The target is an MmcQ/YjbR family DNA-binding protein from Prevotellaceae. The binder, a nanobody, sits against an acidic helix and the loop that follows it.

Target sequence: MDIEELRAYCLSFSPEVEERFPFRQFKAAQNVLAFYISGHIFCFFDINDLTHVTLKCQKEKIDELIAQYDYIDHPYNGNAKYWIGIDAHRADARLLKKLIKDSFSIIVDKYKKAGRQTK

Starting nanobody: QVQLQESGGGLVQPGGSLRLSCAASGRTEGATLMSWFRQAPGKEREFVAVAFWNRDKTFYADSVQGRFTVSRDDAKNTVYLQMNSLKPEDTAVYYCAIKIRTPGGRAFNYWGQGTQVTVSS

The two are predicted to dock like this:
Amino acid sequence: MDIEELRAYCLSFSPEVEERFPFRQFKAAQNVLAFYISGHIFCFFDINDLTHVTLKCQKEKIDELIAQYDYIDHPYNGNAKYWIGIDAHRADARLLKKLIKDSFSIIVDKYKKAGRQTK
Amino acid sequence: QVQLQESGGGLVQPGGSLRLSCAASGRTEGATLMSWFRQAPGKEREFVAVAFWNRDKTFYADSVQGRFTVSRDDAKNTVYLQMNSLKPEDTAVYYCAIKIRTPGGRAFNYWGQGTQVTVSS
Repeated sequence: MDIEELRAYCLSFSPEVEERFPFRQFKAAQNVLAFYISGHIFCFFDINDLTHVTLKCQKEKIDELIAQYDYIDHPYNGNAKYWIGIDAHRADARLLKKLIKDSFSIIVDKYKKAGRQTK
Repeated sequence: QVQLQESGGGLVQPGGSLRLSCAASGRTEGATLMSWFRQAPGKEREFVAVAFWNRDKTFYADSVQGRFTVSRDDAKNTVYLQMNSLKPEDTAVYYCAIKIRTPGGRAFNYWGQGTQVTVSS
């Protein structure tokens, strides 16, 4: 998947999905694009480096994914217990879309009980 | 750079056993796992087994669970695949891979050349 397909897919889940550059103040992360639902990130990547799209993942599945797919690994930074990095260029598009949707669902399910103010 | 050398492939009868070896040489600092994949003619490459280096954990594909065992020798930077109760459907080129994580958090995968396993009467 290229960047425009990736953006379009992330935005397709809800009109409440927000697209931001939350780390612009940090020189090394100026180009990190992040997609939010319910005030929390479910997908982020450097727009100049689609080899590491970072997604929330069920912790029980992380080791198996990393073992089975050589284009999946732990994130560069952050909590490896709950997040994976995936190469958007090498990944099977159906698997990548499924993992993005799973990340969105994990965030929605976790934070829907906190109440949404935007809808 | 890292170099991987697979060995131990060959021709075996159904029900037989083979032991594959994969020796890693070069710069192996940051290795997190070594794994086995296989590719049969006309099929996509598939996962077989993995040994994690940073913890005592292994996984197997369902098709080989209970028949194949992965092990490692840290002193030799070598991983083994013991293949028992071999079936014709296990016929494939077997590839070893190593995942190396850099201090910057990037991971790189290095692949061996493959070794042929043929299970036939």

All structures and effects here come from a structure prediction model, so real binding may differ. Numbering is sequential along each chain. Substituted residues are always the binder's, and the partners they touch are the target's.

## Candidate 1: Phe52His and Asn109Lys

Phe52 in CDR2 rests on the target's Asp63, while Asn109 in CDR3 hydrogen-bonds to the Asp70 backbone. Predicted affinity is about unchanged, so the starting nanobody remains the working design. His52 hydrogen-bonds to Asp63 and Lys109 to the Ala67 and Gln68 backbones, but binder Arg55 loses its salt bridge to Asp63, perhaps offsetting them.

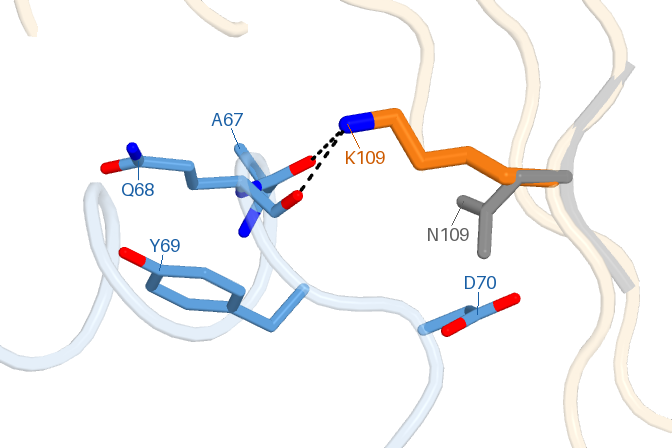
Asn109Lys near Ala67 to Asp70, with the old binder overlaid on the new pose, the old side chain gray, the new orange and target residues blue. Throughout, dashed lines are the polar contacts of just the one model drawn; the text counts only contacts that most of the models share.

## Candidate 2: Arg55Tyr and Lys99His

Arg55 in CDR2 pairs with Asp63, and Lys99 in CDR3 touches Ile66 and Asp73 and hydrogen-bonds to the Ile72 backbone. This candidate is predicted to bind far worse and cannot be placed reliably. Histidine may lack lysine's reach and charge, though either substitution could be responsible.

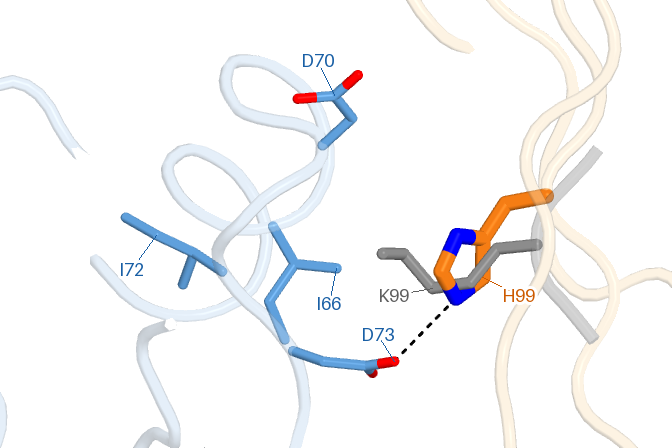
Lys99His with target Ile66, Asp70, Ile72 and Asp73.

## Candidate 3: Ala107Asn and Phe108Tyr

In CDR3, Ala107 lies against Asp73, while Phe108 has no consistent partner. The pair is predicted to boost binding, and both join the working design. Asn107 keeps the Asp73 contact and adds a hydrogen bond to the His74 backbone. That could explain the gain, although Tyr108, still without a steady contact, may contribute indirectly.

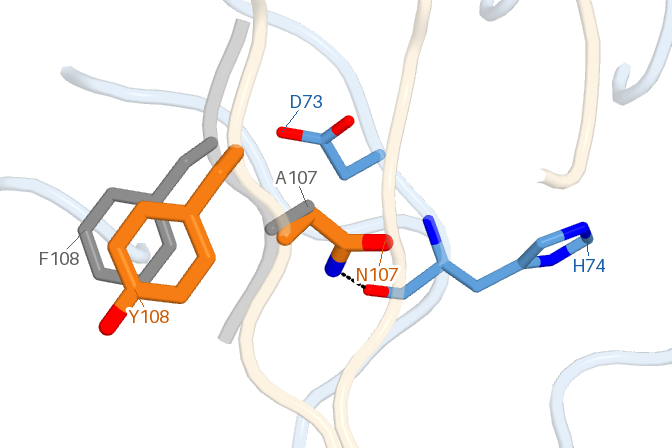
Ala107Asn and Phe108Tyr with target Asp73 and His74.

## Candidate 4: Phe52Ser and Asn107Tyr

Phe52 covers Asp63, and Asn107 engages Asp73 and His74. Predicted affinity falls sharply, and no dependable pose emerges. Serine may give up useful packing, or tyrosine may crowd the target's loop.

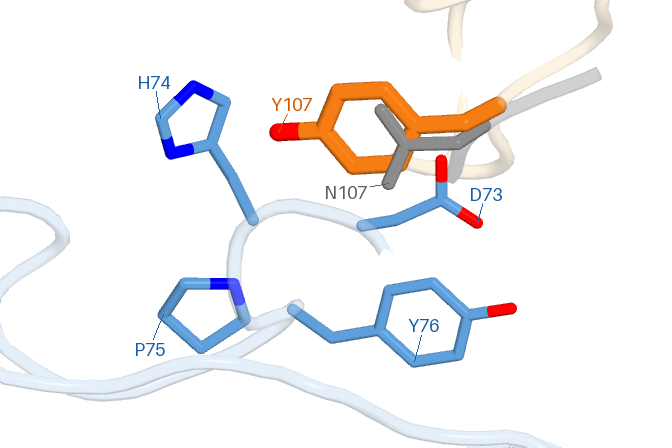
Asn107Tyr beside target Asp73 to Tyr76.

## Candidate 5: Leu33Trp

Leu33 in CDR1 only grazes Ile66 and Ala67. Tryptophan is predicted to destabilize the complex severely, leaving the binder's placement uncertain. There is probably too little room beside the helix for an indole ring.

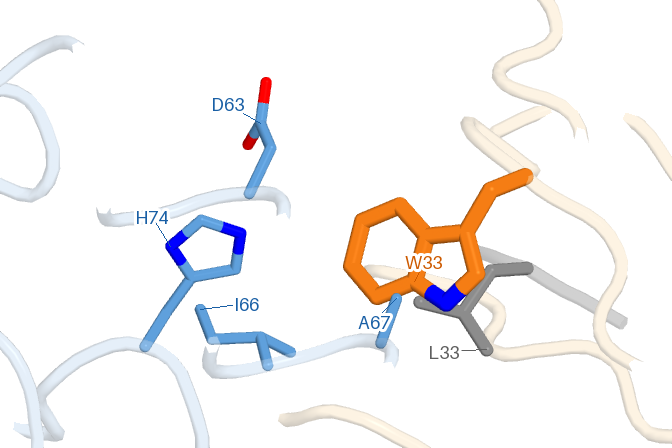
Leu33Trp with target Asp63, Ile66, Ala67 and His74.

## Candidate 6: Arg106Tyr

Arg106 in CDR3 leans on Tyr76 and hydrogen-bonds to it. The candidate is predicted to bind better and becomes the working design. Tyr106 merely brushes Asp87 and Arg90, but the pose shifts: binder Leu33 and Phe37 settle onto Ala67, and binder Phe47 moves from Gln68 to Glu64. This helix packing may outweigh the losses, which include a salt bridge from binder Lys99 to Asp73.

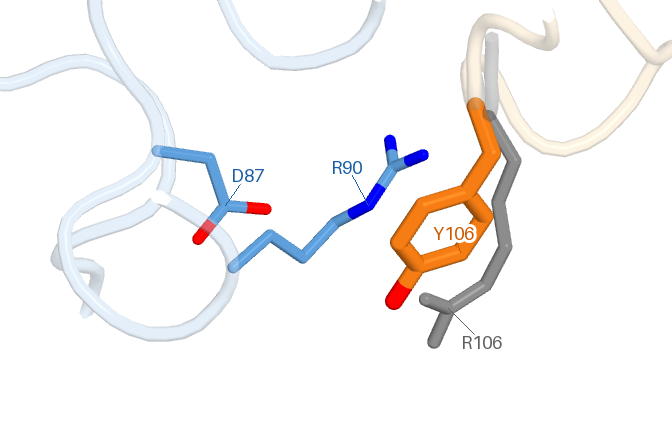
Arg106Tyr near target Asp87 and Arg90, with the old binder overlaid on the new pose.

## Candidate 7: Trp53Phe and Tyr106Thr

Trp53 in CDR2 makes no lasting contact, and Tyr106 skims Asp87 and Arg90. Predicted affinity rises, so both substitutions are kept. Phe53 also lacks a steady partner and Thr106 just reaches Arg90, so the contacts do not explain the gain.

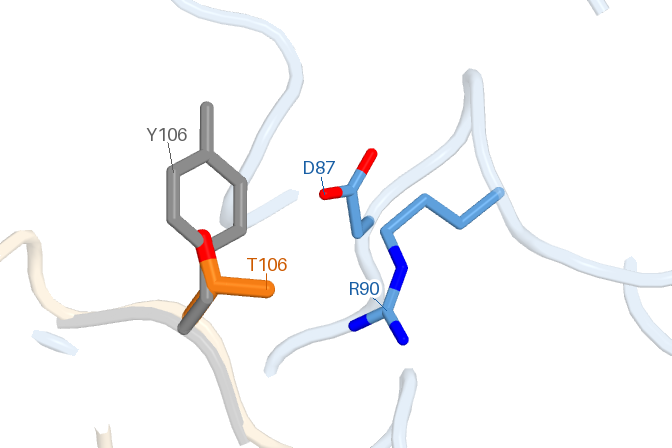
Tyr106Thr with target Asp87 and Arg90.

## Candidate 8: Leu33Ile and Tyr108Ile

Leu33 now sits on Ala67, while Tyr108 lightly touches Asp70 and Arg90. The pair is predicted to be very harmful, with no trustworthy pose. Isoleucine branches close to the backbone and might fit poorly at either position.

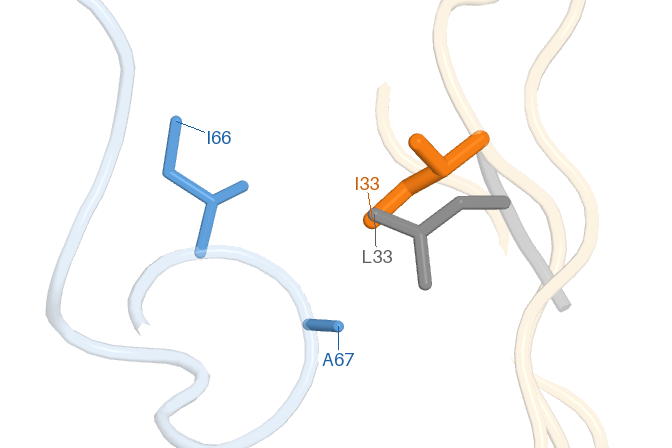
Leu33Ile beside target Ile66 and Ala67.

## Candidate 9: Arg55Tyr and Arg101Lys

Arg55 now lies against His74 and hydrogen-bonds to it, and Arg101 in CDR3 forms a salt bridge with Asp73. The substitutions are predicted to be harmless but are not kept. Lys101 preserves the bridge, while Tyr55 hardly reaches His74. This tolerance points toward Lys99His as the problem in candidate 2, although the background differs.

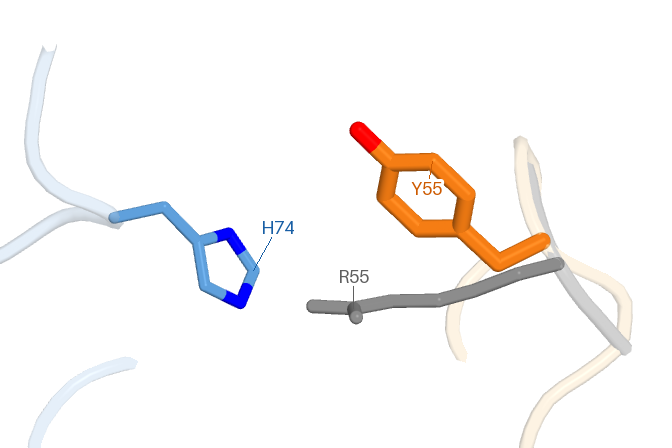
Arg55Tyr beside target His74.

## Candidate 10: Phe52Arg and Asn109Ile

Phe52 contacts Asp63, while Asn109 now hydrogen-bonds to the Ala67 and Gln68 backbones and touches Asp70. Predicted affinity holds about level, and the working design stays. Arg52 gains a salt bridge to Asp63 as binder Lys57 loses its own, and Ile109 trades hydrogen bonds for packing along Gln68 to Asp70. These exchanges may roughly cancel.

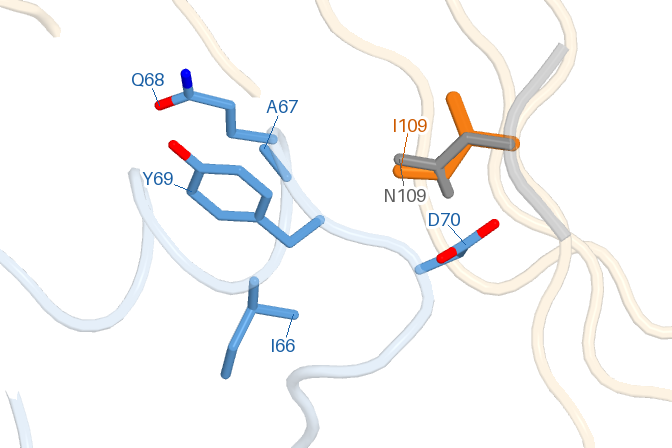
Asn109Ile along target Ile66 to Asp70.

## Candidate 11: Leu33Met

Leu33 rests against Ala67. Methionine is predicted to diminish binding greatly. It reaches both Ile66 and Ala67, but the pose shifts, parting binder Phe37 from Ala67 and binder Phe47 from Glu64. Salt bridges to Asp63 and Asp73 return, yet apparently cannot make up for that framework packing.

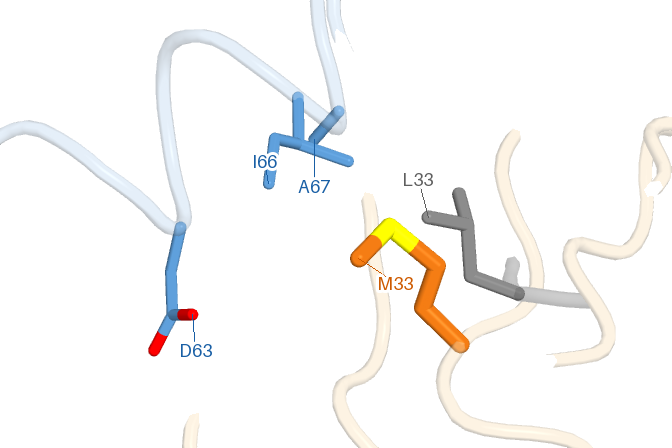
Leu33Met with target Asp63, Ile66 and Ala67.

## Candidate 12: Asn109Tyr

Asn109 holds the Ala67 and Gln68 backbones, next to Asp70. This candidate is predicted to bind worse. Tyr109 hydrogen-bonds to Ala67 and, through its own backbone, to Asp70, but releases Gln68. Despite new contacts elsewhere, binder Leu33 and Phe37 leave Ala67, suggesting that the ring disturbs the fit on the helix.

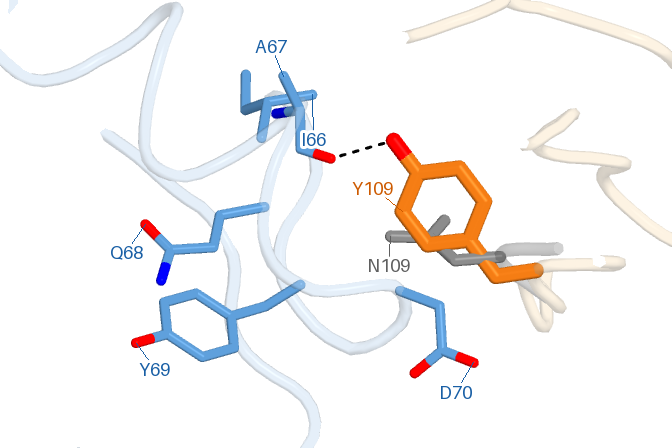
Asn109Tyr along target Ile66 to Asp70.

## Candidate 13: Asn107Asp

Asn107 now touches Asp70 and hydrogen-bonds to Asp73, while its backbone bonds to Arg90. Predicted affinity falls steeply, and the pose becomes unreliable. Aspartate has nearly the same shape, so the likely cause is a negative charge replacing a hydrogen-bond donor beside two target carboxylates.

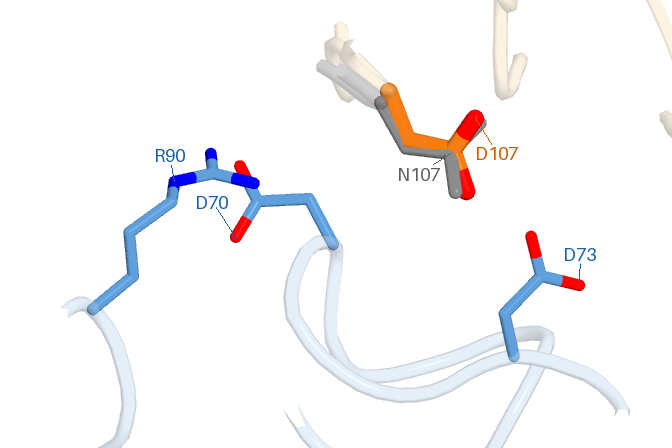
Asn107Asp overlaid on the earlier design's pose, with target Asp70, Asp73 and Arg90.

## Candidate 14: Leu33Phe and Tyr108Arg

Leu33 meets Ala67, and Tyr108 sits at the fringe of Asp70 and Arg90. The pair is predicted to destabilize the complex greatly, and no convincing arrangement appears. Losing leucine again is a plausible cause, though Arg108 may share the blame.

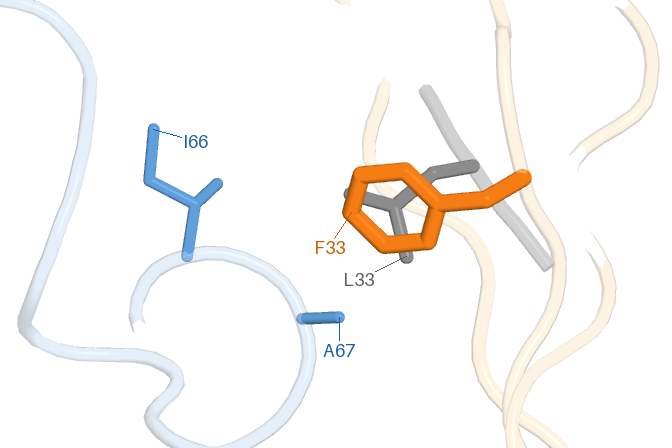
Leu33Phe beside target Ile66 and Ala67.

## Candidate 15: Phe59Ser

Phe59 in CDR2 lies against Glu60 and Asp63. Serine is predicted to be helpful and enters the working design. Ser59 stays in contact with Asp63 and hydrogen-bonds to it. A small hydroxyl probably suits this acidic patch better than a hydrophobic ring.

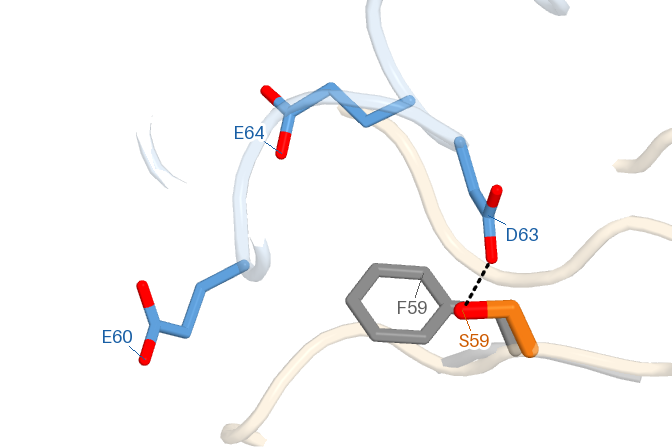
Phe59Ser with target Glu60, Asp63 and Glu64.

## Candidate 16: Phe52Leu and Asn109Gln

Phe52 now spans Asp63 and His74, and Asn109 bonds to the Ala67 and Gln68 backbones. These substitutions are predicted to diminish binding. Leu52 keeps both partners, whereas Gln109 loses the Gln68 bond. The longer amide may fit less well, though its effect is not isolated.

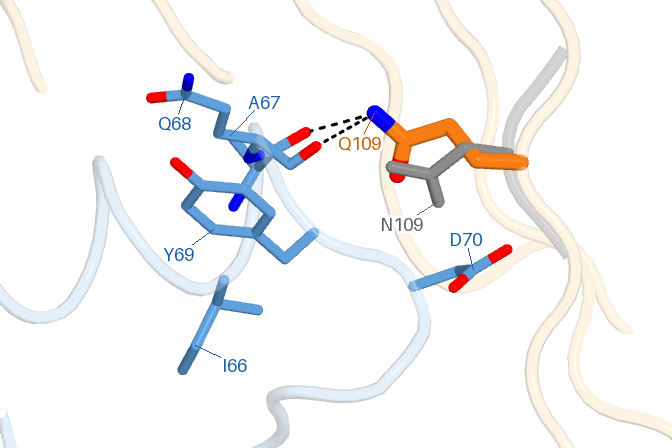
Asn109Gln along target Ile66 to Asp70.

## Candidate 17: Phe52Asn and Ser59Tyr

Phe52 covers Asp63 and His74, while Ser59 hydrogen-bonds to Asp63. Predicted affinity falls. Asn52 makes only glancing contact, Tyr59 touches Asp63 without the hydrogen bond, and binder Lys57 loses its salt bridge. Together they seem to loosen the network around Asp63.

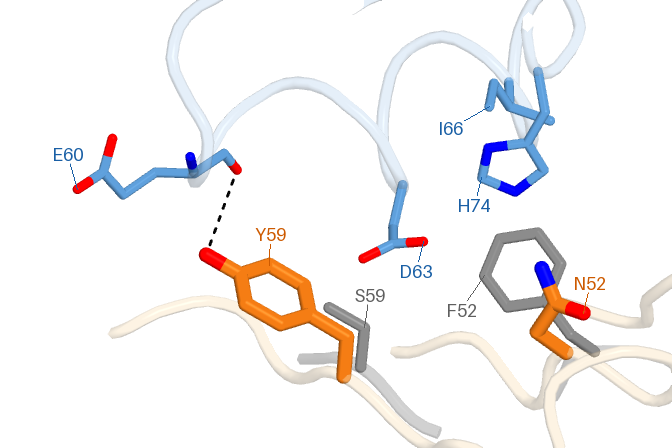
Phe52Asn and Ser59Tyr with target Glu60, Asp63, Ile66 and His74.

## Candidate 18: Phe52Trp and Asn109Glu

Phe52 contacts Asp63 and His74, and Asn109 grips the backbone at Ala67 and Gln68. The candidate is predicted to bind worse. Trp52 loses His74, and Glu109 exchanges the helix bonds for backbone-mediated ones with Asp70. Those losses, or the extra negative charge, could account for the decline.

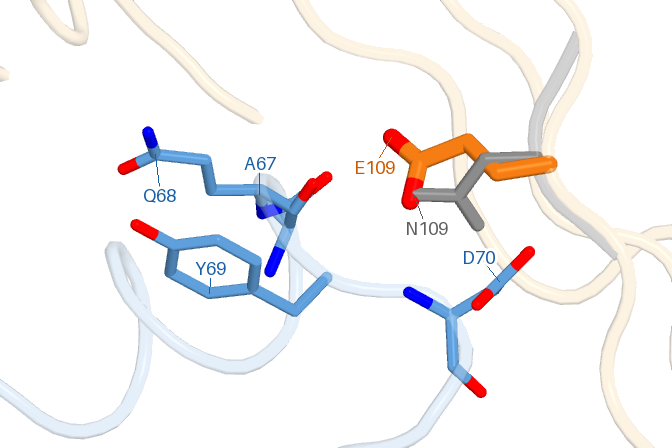
Asn109Glu along target Ala67 to Asp70.

## What the predictions favor

The best design is candidate 15, which is predicted to bind far better than the start, with a confidently modelled interface. It carries Trp53Phe, Phe59Ser, Arg106Thr, Ala107Asn and Phe108Tyr.

Final sequence: QVQLQESGGGLVQPGGSLRLSCAASGRTEGATLMSWFRQAPGKEREFVAVAFFNRDKTSYADSVQGRFTVSRDDAKNTVYLQMNSLKPEDTAVYYCAIKIRTPGGTNYNYWGQGTQVTVSS

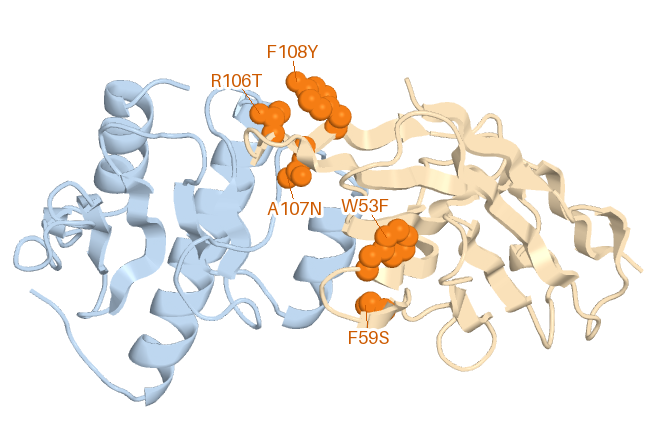
The final complex, with the target pale blue, the binder pale orange and side chains that differ from the start as orange spheres.

The predictions favor a snug hydrophobic patch around target Ala67, built from binder Leu33, Phe37, Phe47 and Val50. Leucine looks especially important at 33, since every candidate replacing it is predicted to bind far worse.

Around that patch, they favor hydrogen-bond donors and positive charges. Binder Lys57 and Ser59 engage Asp63, binder Arg101 and Asn107 engage Asp73, and binder Lys99 and Asn109 hold the target's backbone where the helix ends. Phenylalanine at 52 spans Asp63 and His74, while position 55 appears forgiving and lysine can serve at 101.

The changes to avoid are a negative charge at 107, a return to aromatic bulk at 59, and tyrosine at 109. Extra salt bridges also appear to be a poor trade when they come at the cost of packing on the helix.